A binder for this site on the bacterial poly-gamma-glutamate synthesis protein (capsule biosynthesis protein) had to fit a chemically mixed surface, where aliphatic and aromatic side chains lay beside charged residues and exposed backbone. The structures and changes in binding described here came from a computational assessment of predicted complexes, and none was measured.

Target sequence: MRQAANTNAEKTTGPDMMRLFLSGDVMTGRGIDQALPYSVAPGLHEQYVKDARIYKQLAAAHSGPIPDHLGYDYIWGDALEVLDREAPDARVINLETAVTTSDDHWTEKRIHYRMHPRNIPLLKEAGIDVCILSNNHVLDWGQKGLAETLKVLKEAGIQTAGAGDHAVSAAAPAVLNTSSGRLLVFGYGVTDSGIPGAWMAGEKKPGINLLHGLGDGQIERVITHINRFRKKGDRVMLSIHWGGNWGYNILLSHRKFAHKLIDAGSVDLIHGHSSHHPKGMEVYKGHLVLYGCGDLVNDYEGIGGYEAFRDELSLLYFPHLDSSGQLAALRLIPMKMHRFRLHNAEEEDVRWLMDRLNRVCKELETSVTRSDDGTLLLRW

Starting sequence of the 65-residue minibinder: GMNPQEMEFAKHLLPYAKRVLRKLKREGNPKRAAFIKKVKKIIRALIEELEANGYVDKGDDSHLL

Predicted structure:
Amino acid sequence: MRQAANTNAEKTTGPDMMRLFLSGDVMTGRGIDQALPYSVAPGLHEQYVKDARIYKQLAAAHSGPIPDHLGYDYIWGDALEVLDREAPDARVINLETAVTTSDDHWTEKRIHYRMHPRNIPLLKEAGIDVCILSNNHVLDWGQKGLAETLKVLKEAGIQTAGAGDHAVSAAAPAVLNTSSGRLLVFGYGVTDSGIPGAWMAGEKKPGINLLHGLGDGQIERVITHINRFRKKGDRVMLSIHWGGNWGYNILLSHRKFAHKLIDAGSVDLIHGHSSHHPKGMEVYKGHLVLYGCGDLVNDYEGIGGYEAFRDELSLLYFPHLDSSGQLAALRLIPMKMHRFRLHNAEEEDVRWLMDRLNRVCKELETSVTRSDDGTLLLRW
Amino acid sequence: GMNPQEMEFAKHLLPYAKRVLRKLKREGNPKRAAFIKKVKKIIRALIEELEANGYVDKGDDSHLL
């Protein structure tokens, strides 16, 4: 019986194998928050939509009825069985939503996401271990909103990376002790993703672990910083919010950054996000680079004009890292958002996604094949 | 003015809102009248703002509104 995931799958898969769950953007504000058991005040500061309840109504008019007071398992839907079956050692998401009742919106922005703190059981239901906060939304409701977000996640036993109450804490990794070893998770944001420069954490200023660019000086500082924490046997991932929301093009500066960090031995995996759709996947000297992971959860389900990207389709990412941090396997589970619920993607949607991934991954010398159970497997 | 990311979102929100409005009008549910008014207001605001920033709405949907 042939069981080929990739040619490097011949490596030993003993007890030192670390299995991760990674996702792209999880946005639980606006329409999502208004559908959950506890809702923040619905008023918005957007130019066109002044009430968060409108986003739920729009989605329902588009896709069909969406219940009120959703159970915390509802949104995750079919993903919960997938997570149980894959049984990852660590679960990491990009949380694109402040968890706060703060009304102190960031006035230079027009789109602001928040979820009521009492809805934290939503994240616990999926067993989330680490929330990346180095994104363009964590300060949507001001420094008070960030402070509450950090406090609520900490009290729930969920670690954070990429934001903090000062520069040192924003740059500190989340550290998970798993049965297969330590995982260090560093979070960074880049201004090319729309993060305001003013959101940079300072010595006594709360904010984001923010990079103004990806030049050699910035790369050297990142390498030096990570190397202070990394110990023999650690697996290290760097999660980074970079680039625009739409388009499959991968910037040379992003590739250079990823390659230099891997060449230095500083990181084993790069988890890129900000795009509303999955982007190309590279295995560089045995190490995984995800350039964009799409939206897993959002409230603008079915927004048209994006047919080339199909942002209602997403992936659950399950990389398996060996004891040296090299990629042993990458399993991908296609999902589809419908009526604010994640579903296993249907046959036609899986075929579309495979076709798209194989086209965009060709220049990265990777490809995707499909197993009999519908799981997609990266080849490199 | 709008930044590029806000402009890009508005360009995609507009056709989405129009499709929702068409679906609501075909449904004909009188309980949706207040919501239909809100969607129309959103569409008009989107068109006005996008045109002020150089975007030309290609749809002839005046009869829709």
């Amino acid at each position: 019986m042939r069981q080929a995931a990739n040619t490097n799958a011949e490596k030993t898969t003993g007890p030192d194998m670390m299995r991760l769950f990674l996702s792209g953007d999880v946005m639980t504000g606006r329409g999502i928050d208004q559908a959950l058991p506890y809702s923040v005040a619905p008023g918005l500061h957007e130019q066109y939509v002044k009430d968060a309840r409108i986003y739920k109504q729009l989605a329902a008019a588009h896709s069909g009825p969406i219940p009120d007071h959703l159970g915390y398992d509802y949104i995750w839907g079919d993903a919960l069985e997938v997570l149980d079956r894959e049984a990852p050692d660590a679960r990491v998401i990009n949380l694109e939503t402040a968890v706060t009742t703060s009304d102190d919106h960031w006035t230079e922005k027009r789109i602001h996401y928040r979820m009521h703190p009492r809805n934290i059981p939503l994240l616990k239901e999926a067993g989330i271990d680490v929330c990346i906060l180095s994104n363009n939304h964590v300060l949507d409701w001001g420094q008070k909103g960030l402070a509450e977000t950090l406090k609520v996640l900490k009290e729930a036993g969920i670690q954070t990376a990429g934001a903090g109450d000062h520069a040192v804490s924003a740059a500190a990794p989340a550290v998970l002790n798993t049965s297969s070893g330590r995982l260090l998770v560093f979070g960074y944001g880049v201004t090319d993703s729309g993060i305001p420069g003013a959101w940079m954490a300072g010595e006594k200023k709360p904010g984001i672990n923010l990079l103004h660019g990806l030049g050699d000086g910035q790369i050297e500082r990142v390498i030096t910083h990570i190397n202070r924490f990394r110990k023999k046997g650690d697996r290290v991932m760097l999660s980074i919010h970079w680039g625009g929301n739409w388009g499959y093009n991968i910037l040379l500066s992003h590739r250079k950054f990823a390659h230099k960090l891997i060449d230095a031995g500083s990181v084993d995996l790069i988890h890129g996000h900000s795009s509303h759709h999955p982007k190309g996947m590279e295995v560089y000297k045995g190490h995984l680079v995800l350039y964009g992971c799409g939206d897993l959860v959002n409230d603008y389900e079915g927004i048209g004009g994006y047919e080339a990207f199909r942002d209602e389709l997403s992936l659950l990412y399950f990389p398996h890292l060996d004891s040296s941090g090299q990629l042993a396997a990458l399993r991908l589970i296609p999902m589809k958002m419908h009526r604010f619920r994640l579903h296993n993607a249907e046959e036609e949607d899986v075929r579309w996604l495979m076709d798209r991934l194989n086209r965009v991954c060709k220049e990265l010398e990777t490809s995707v094949t499909r197993s009999d159970d519908g799981t997609l497997l990266l080849r490199w | 003015g709008m930044n590029p990311q806000e402009m890009e979102f508005a360009k995609h929100l507009l056709p989405y809102a129009k499709r929702v409005l068409r679906k609501l009008k075909r449904e004909g549910n009188p309980k949706r009248a207040a919501f239909i008014k809100k969607v129309k207001k959103i569409i008009r605001a989107l068109i006005e703002e996008l045109e002020a920033n150089g975007y030309v709405d290609k749809g002839d949907d005046s009869h829709l509104l």

The binder met the target mainly through its first and second helices. Each round made one mutation in the parent sequence, meaning the best-ranked binder up to that point.

## Round 1: F35N

The helix 2 mutation F35N gave a large predicted loss in binding. The phenylalanine had rested against target residues I54, Q57 and L58, whereas the asparagine variant could not be placed reliably on the target. A small polar amide was probably a poor cover for this largely apolar helical surface, and F35 was retained.

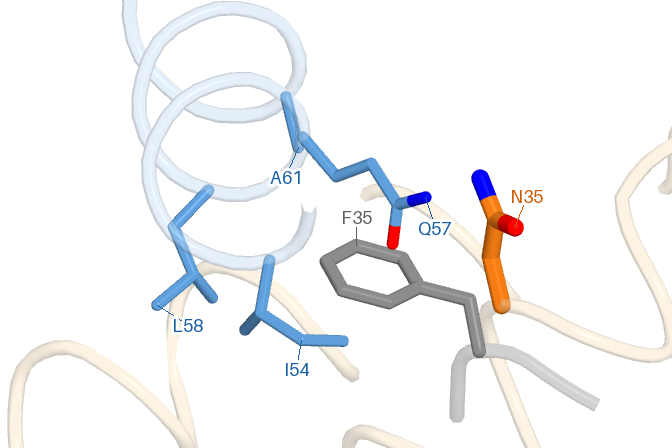
F35N is shown beside target I54, Q57, L58 and A61, with the old side chain gray, the new one orange and target residues blue. Only one of the repeated predictions is pictured each time, with dashes for its possible hydrogen bonds; the text follows the consensus of the predictions, so the two can differ.

## Round 2: F35Y

With F35Y, the design was expected to be a much weaker binder. Tyrosine preserved the ring that had met target I54, Q57 and L58, yet no dependable binding arrangement emerged. The added hydroxyl may have lacked room or a hydrogen-bond partner. The parent sequence was unchanged.

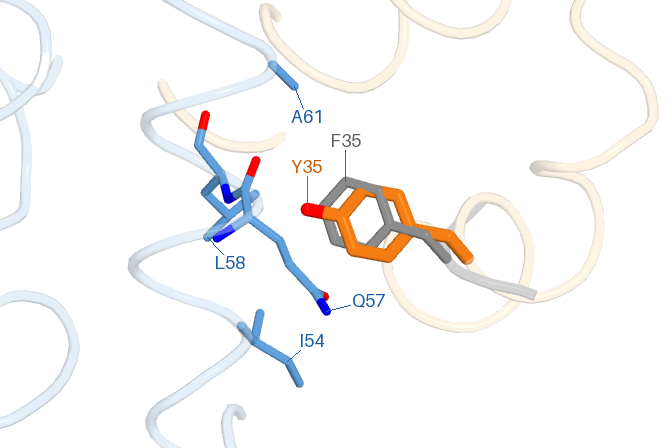
F35Y is shown with target I54, Q57, L58 and A61.

## Round 3: Y16M

Y16M, in helix 1, left predicted binding about the same and was not adopted. The tyrosine had contacted target L58, H62, G302 and I303 and hydrogen-bonded to the backbone of L58 and E301. Methionine kept the contacts with L58, G302 and I303, while binder V20 gained one with target A61. The even outcome suggested that apolar packing mattered more here than the hydroxyl's hydrogen bonds.

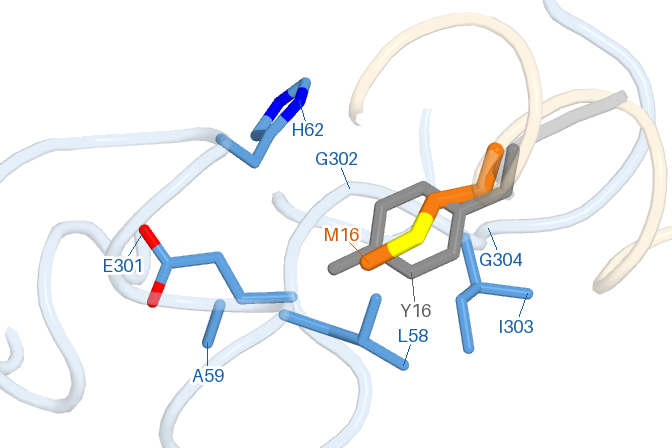
Y16M is shown among target residues including L58, H62, E301, G302 and I303.

## Round 4: V20K

A large predicted loss followed V20K in helix 1. Valine had lain against target L58, and the lysine variant yielded no trustworthy complex. A long, charged side chain probably fitted badly beside that leucine, where it would have had to shed water. V20 stayed.

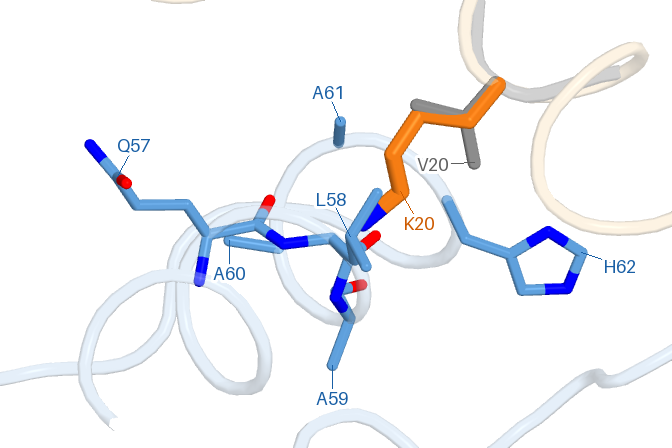
V20K is shown with the variant laid onto the parent's pose, beside target residues Q57 to H62.

## Round 5: L46Y

The helix 2 mutation L46Y was expected to make a weaker binder. Tyrosine touched target Y48, as leucine had, but contacts shifted elsewhere. Binder A10 lost target Y48, and binder Y16 lost both its contact with target G302 and its hydrogen bond to the E301 backbone, although binder V20 and K23 gained packing against target H62. The bulkier ring may have nudged the binder out of position, and L46 was kept.

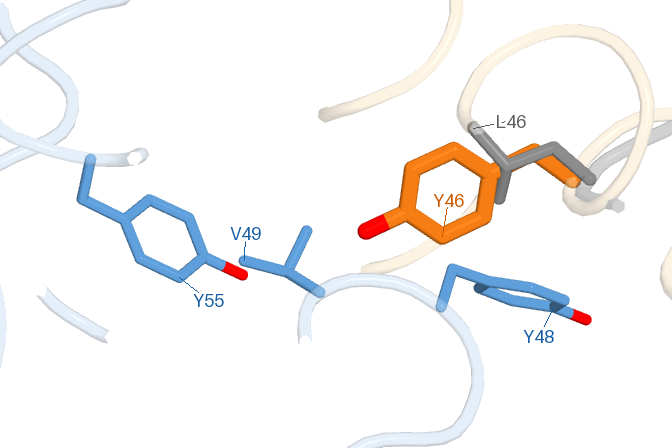
L46Y is shown with target Y48, V49 and Y55.

## Round 6: Y16N

Y16N produced a predicted loss and was set aside. The tyrosine had spanned target L58, H62, G302 and I303, but the variant's placement was too uncertain to assign new contacts. Asparagine was plausibly too short and polar to fill the same space.

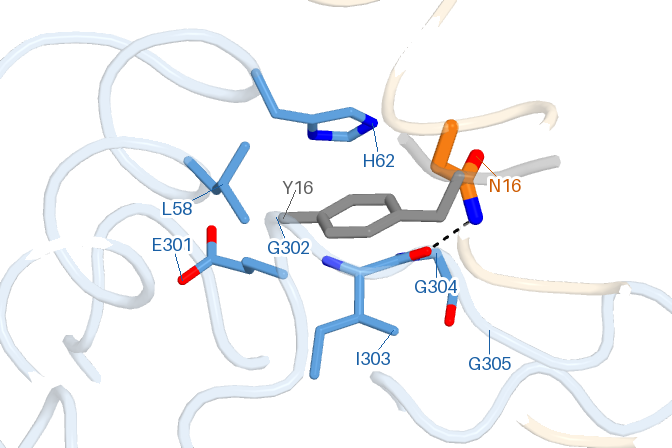
Y16N is shown near target L58, H62 and residues E301 to G305.

## Round 7: Y16S

The Y16S variant was expected to be a weaker binder. Serine touched target I303 and hydrogen-bonded to the G304 backbone, but gave up the tyrosine's other contacts. Binder Q5 and R19 also lost their hydrogen bonds to the backbone of target S193 and G302, respectively. Binder H12 gained a bond to the target G305 backbone, and binder V20 and K23 settled against target A61, but these apparently did not make up for the missing ring. The parent sequence stood.

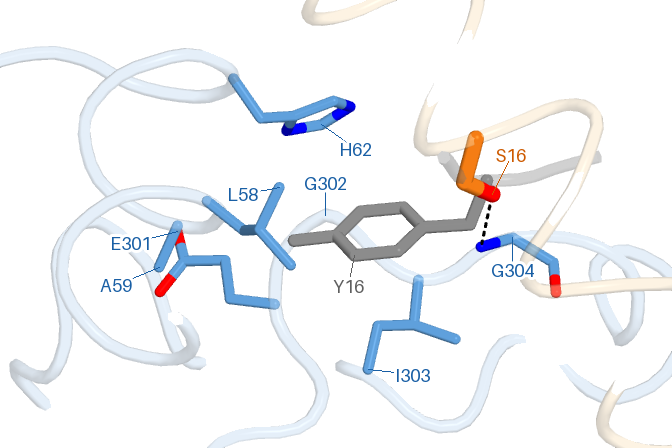
Y16S is shown with target residues including L58, H62, I303 and G304.

## Round 8: H12I

Predicted binding was essentially unchanged by H12I in helix 1. Histidine had contacted target Y306, whereas isoleucine lay against target W246 and I303, and binder F9 gained a contact with target I111. One set of contacts seemed to have been traded for another of similar value, and the mutation was not carried forward.

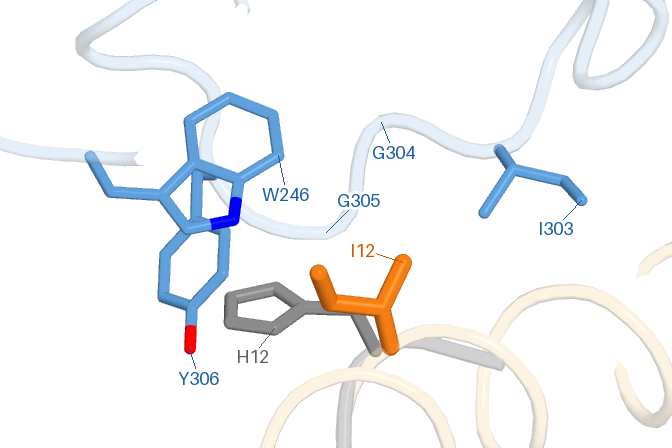
H12I is shown beside target W246 and residues I303 to Y306.

## Round 9: Y16K

Y16K led to a predicted loss. No reliable complex was obtained to compare with the tyrosine's fit against target L58, H62, G302 and I303. Lysine resembles the tolerated methionine in being long and flexible, so its charge was the likelier problem. The parent sequence was retained.

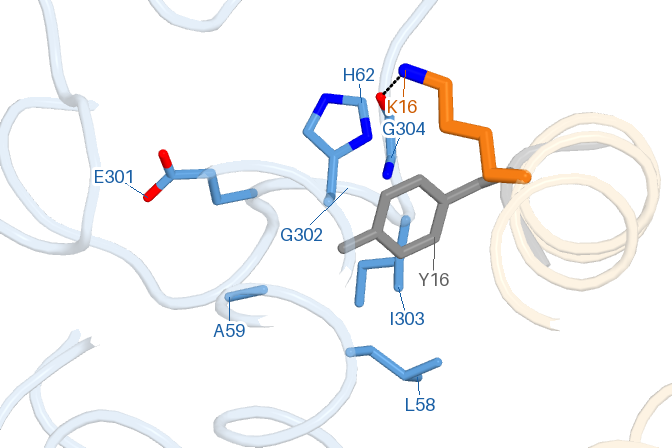
Y16K is shown among target residues including L58, H62, E301 and I303.

## Round 10: Y16F

Y16F gave a predicted gain and entered the parent sequence. Phenylalanine preserved the ring's contacts with target L58, H62, G302 and I303 while giving up the hydrogen bonds to the L58 and E301 backbone. Those bonds may not have repaid the cost of removing the hydroxyl from water. This reading also fitted methionine, which was apolar but did not reach target H62, and the losses with asparagine, serine and lysine.

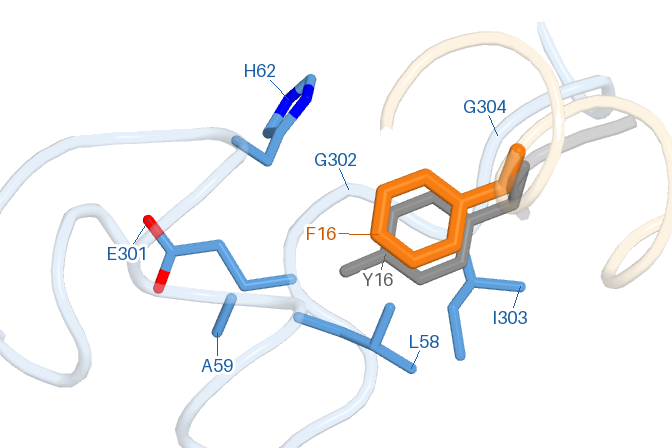
Y16F is shown with target residues including L58, H62, E301, G302 and I303.

## Round 11: M2L

With M2L, in the binder's N-terminal loop, the design was expected to be a stronger binder. Methionine had only grazed target Y48 and R110. Leucine nestled against R110, and binder E6 gained a contact with target I111. The branched, less flexible side chain may have sat more steadily along the hydrocarbon portion of the arginine. M2L joined Y16F in the parent sequence.

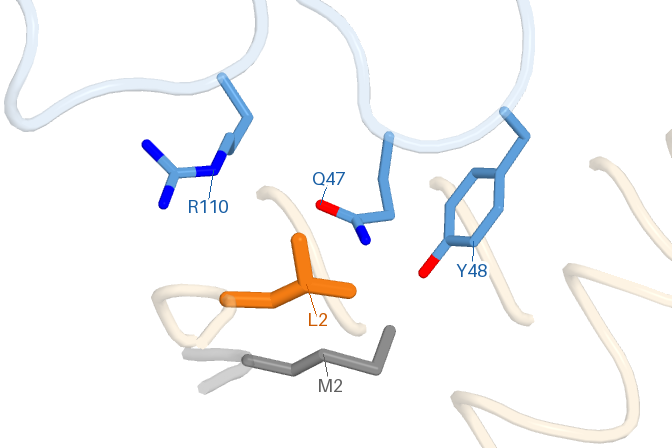
M2L is shown with target Q47, Y48 and R110.

## Round 12: L2Q

A predicted loss accompanied L2Q. Where leucine had packed against target R110, glutamine made only glancing contact with Q47 and R110. Binder Q5 lost its hydrogen bonds to target N136 and the S193 backbone, and binder E6 exchanged its bond to the target R110 backbone for a salt bridge with that residue. Binder H12 gained a contact with target G305. Leucine's packing had probably helped seat the start of helix 1, and L2 was kept.

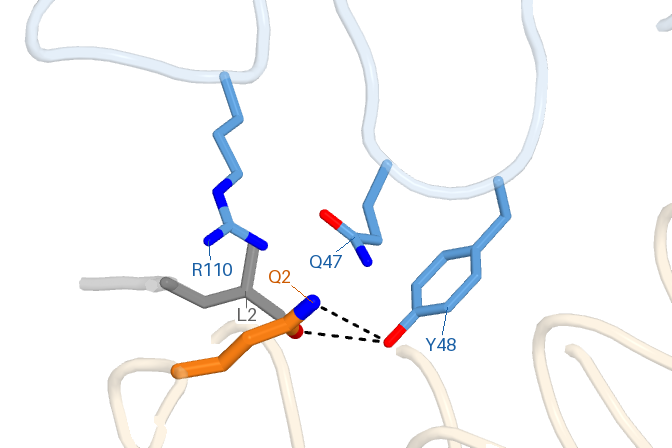
L2Q is shown beside target Q47, Y48 and R110.

## Round 13: K38L

The helix 2 mutation K38L brought a predicted gain. In the parent sequence, lysine had scarcely reached target I54, whereas leucine made close contact with it. Binder E6 gained a hydrogen bond to the target I111 backbone, while binder Q5 lost its bond to target N136. Matching an apolar side chain to the isoleucine was the likeliest source of the benefit, and K38L was carried forward.

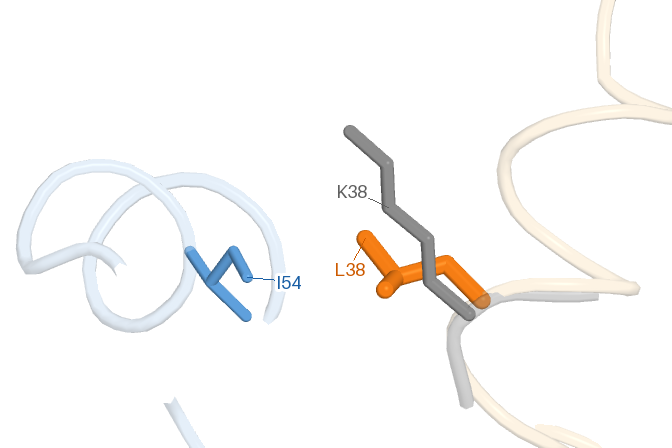
K38L is shown next to target I54.

## Round 14: F16Q

The F16Q variant was expected to be a much weaker binder. Phenylalanine had fitted among target L58, H62, G302 and I303, and with glutamine no convincing placement was found. As with the other polar replacements for the ring, the loss of apolar packing was the probable cause. F16 was retained.

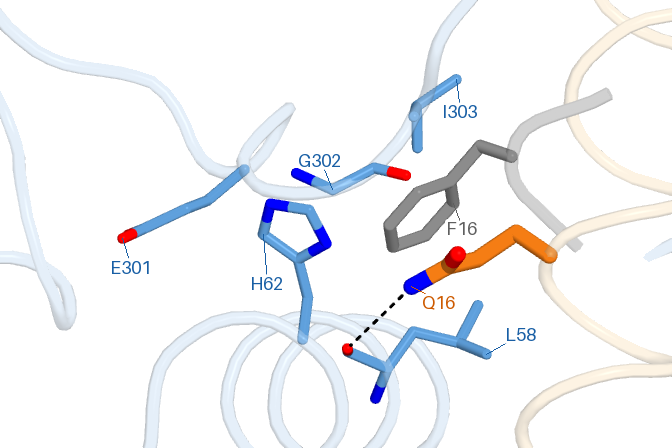
F16Q is shown with target L58, H62, E301, G302 and I303.

## The final design and the target's preferences

The best design overall combined M2L, Y16F and K38L. It was expected to be a much stronger binder than the starting design, and its interface was predicted with confidence.

Final sequence: GLNPQEMEFAKHLLPFAKRVLRKLKREGNPKRAAFIKLVKKIIRALIEELEANGYVDKGDDSHLL

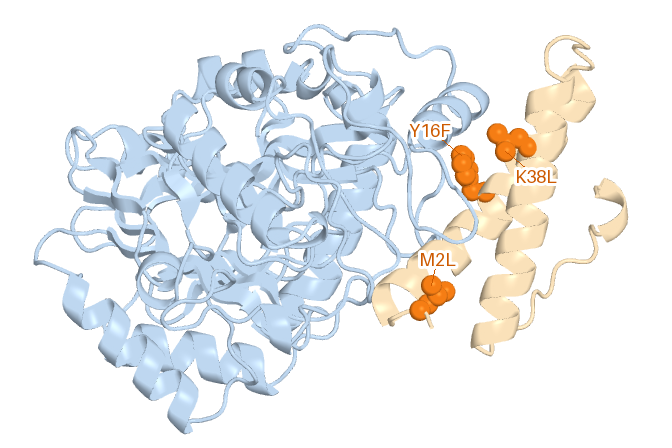
The whole final complex is shown with the target pale blue, the binder pale orange and the side chains that differ from the start as orange spheres.

The predictions favored apolar side chains along the target helix bearing I54 and L58: phenylalanine at binder positions 16 and 35, valine at 20 and leucine at 38. They also favored leucine at binder position 2, against target R110, and at 46, against target Y48. Position 12 accepted histidine or isoleucine about equally. Binder F9 and L13 met target Y55 and I303, and binder I42 met target Y48 and V49, although these positions were not varied.

The polar contacts, also untested by mutation, went largely to the target's backbone, from binder Q5 to S193, E6 to R110 and I111, R19 to G302, and K23 to A61 and H62. Binder E8 added a hydrogen bond to target Y306, and binder E49 a salt bridge with target R110.

On the binder, the predictions disfavored polar or charged replacements for the ring at 16, lysine at 20, asparagine at 35 and glutamine at 2. Tyrosine was also best avoided at 16, 35 and 46, where the predictions favored a wholly apolar side chain.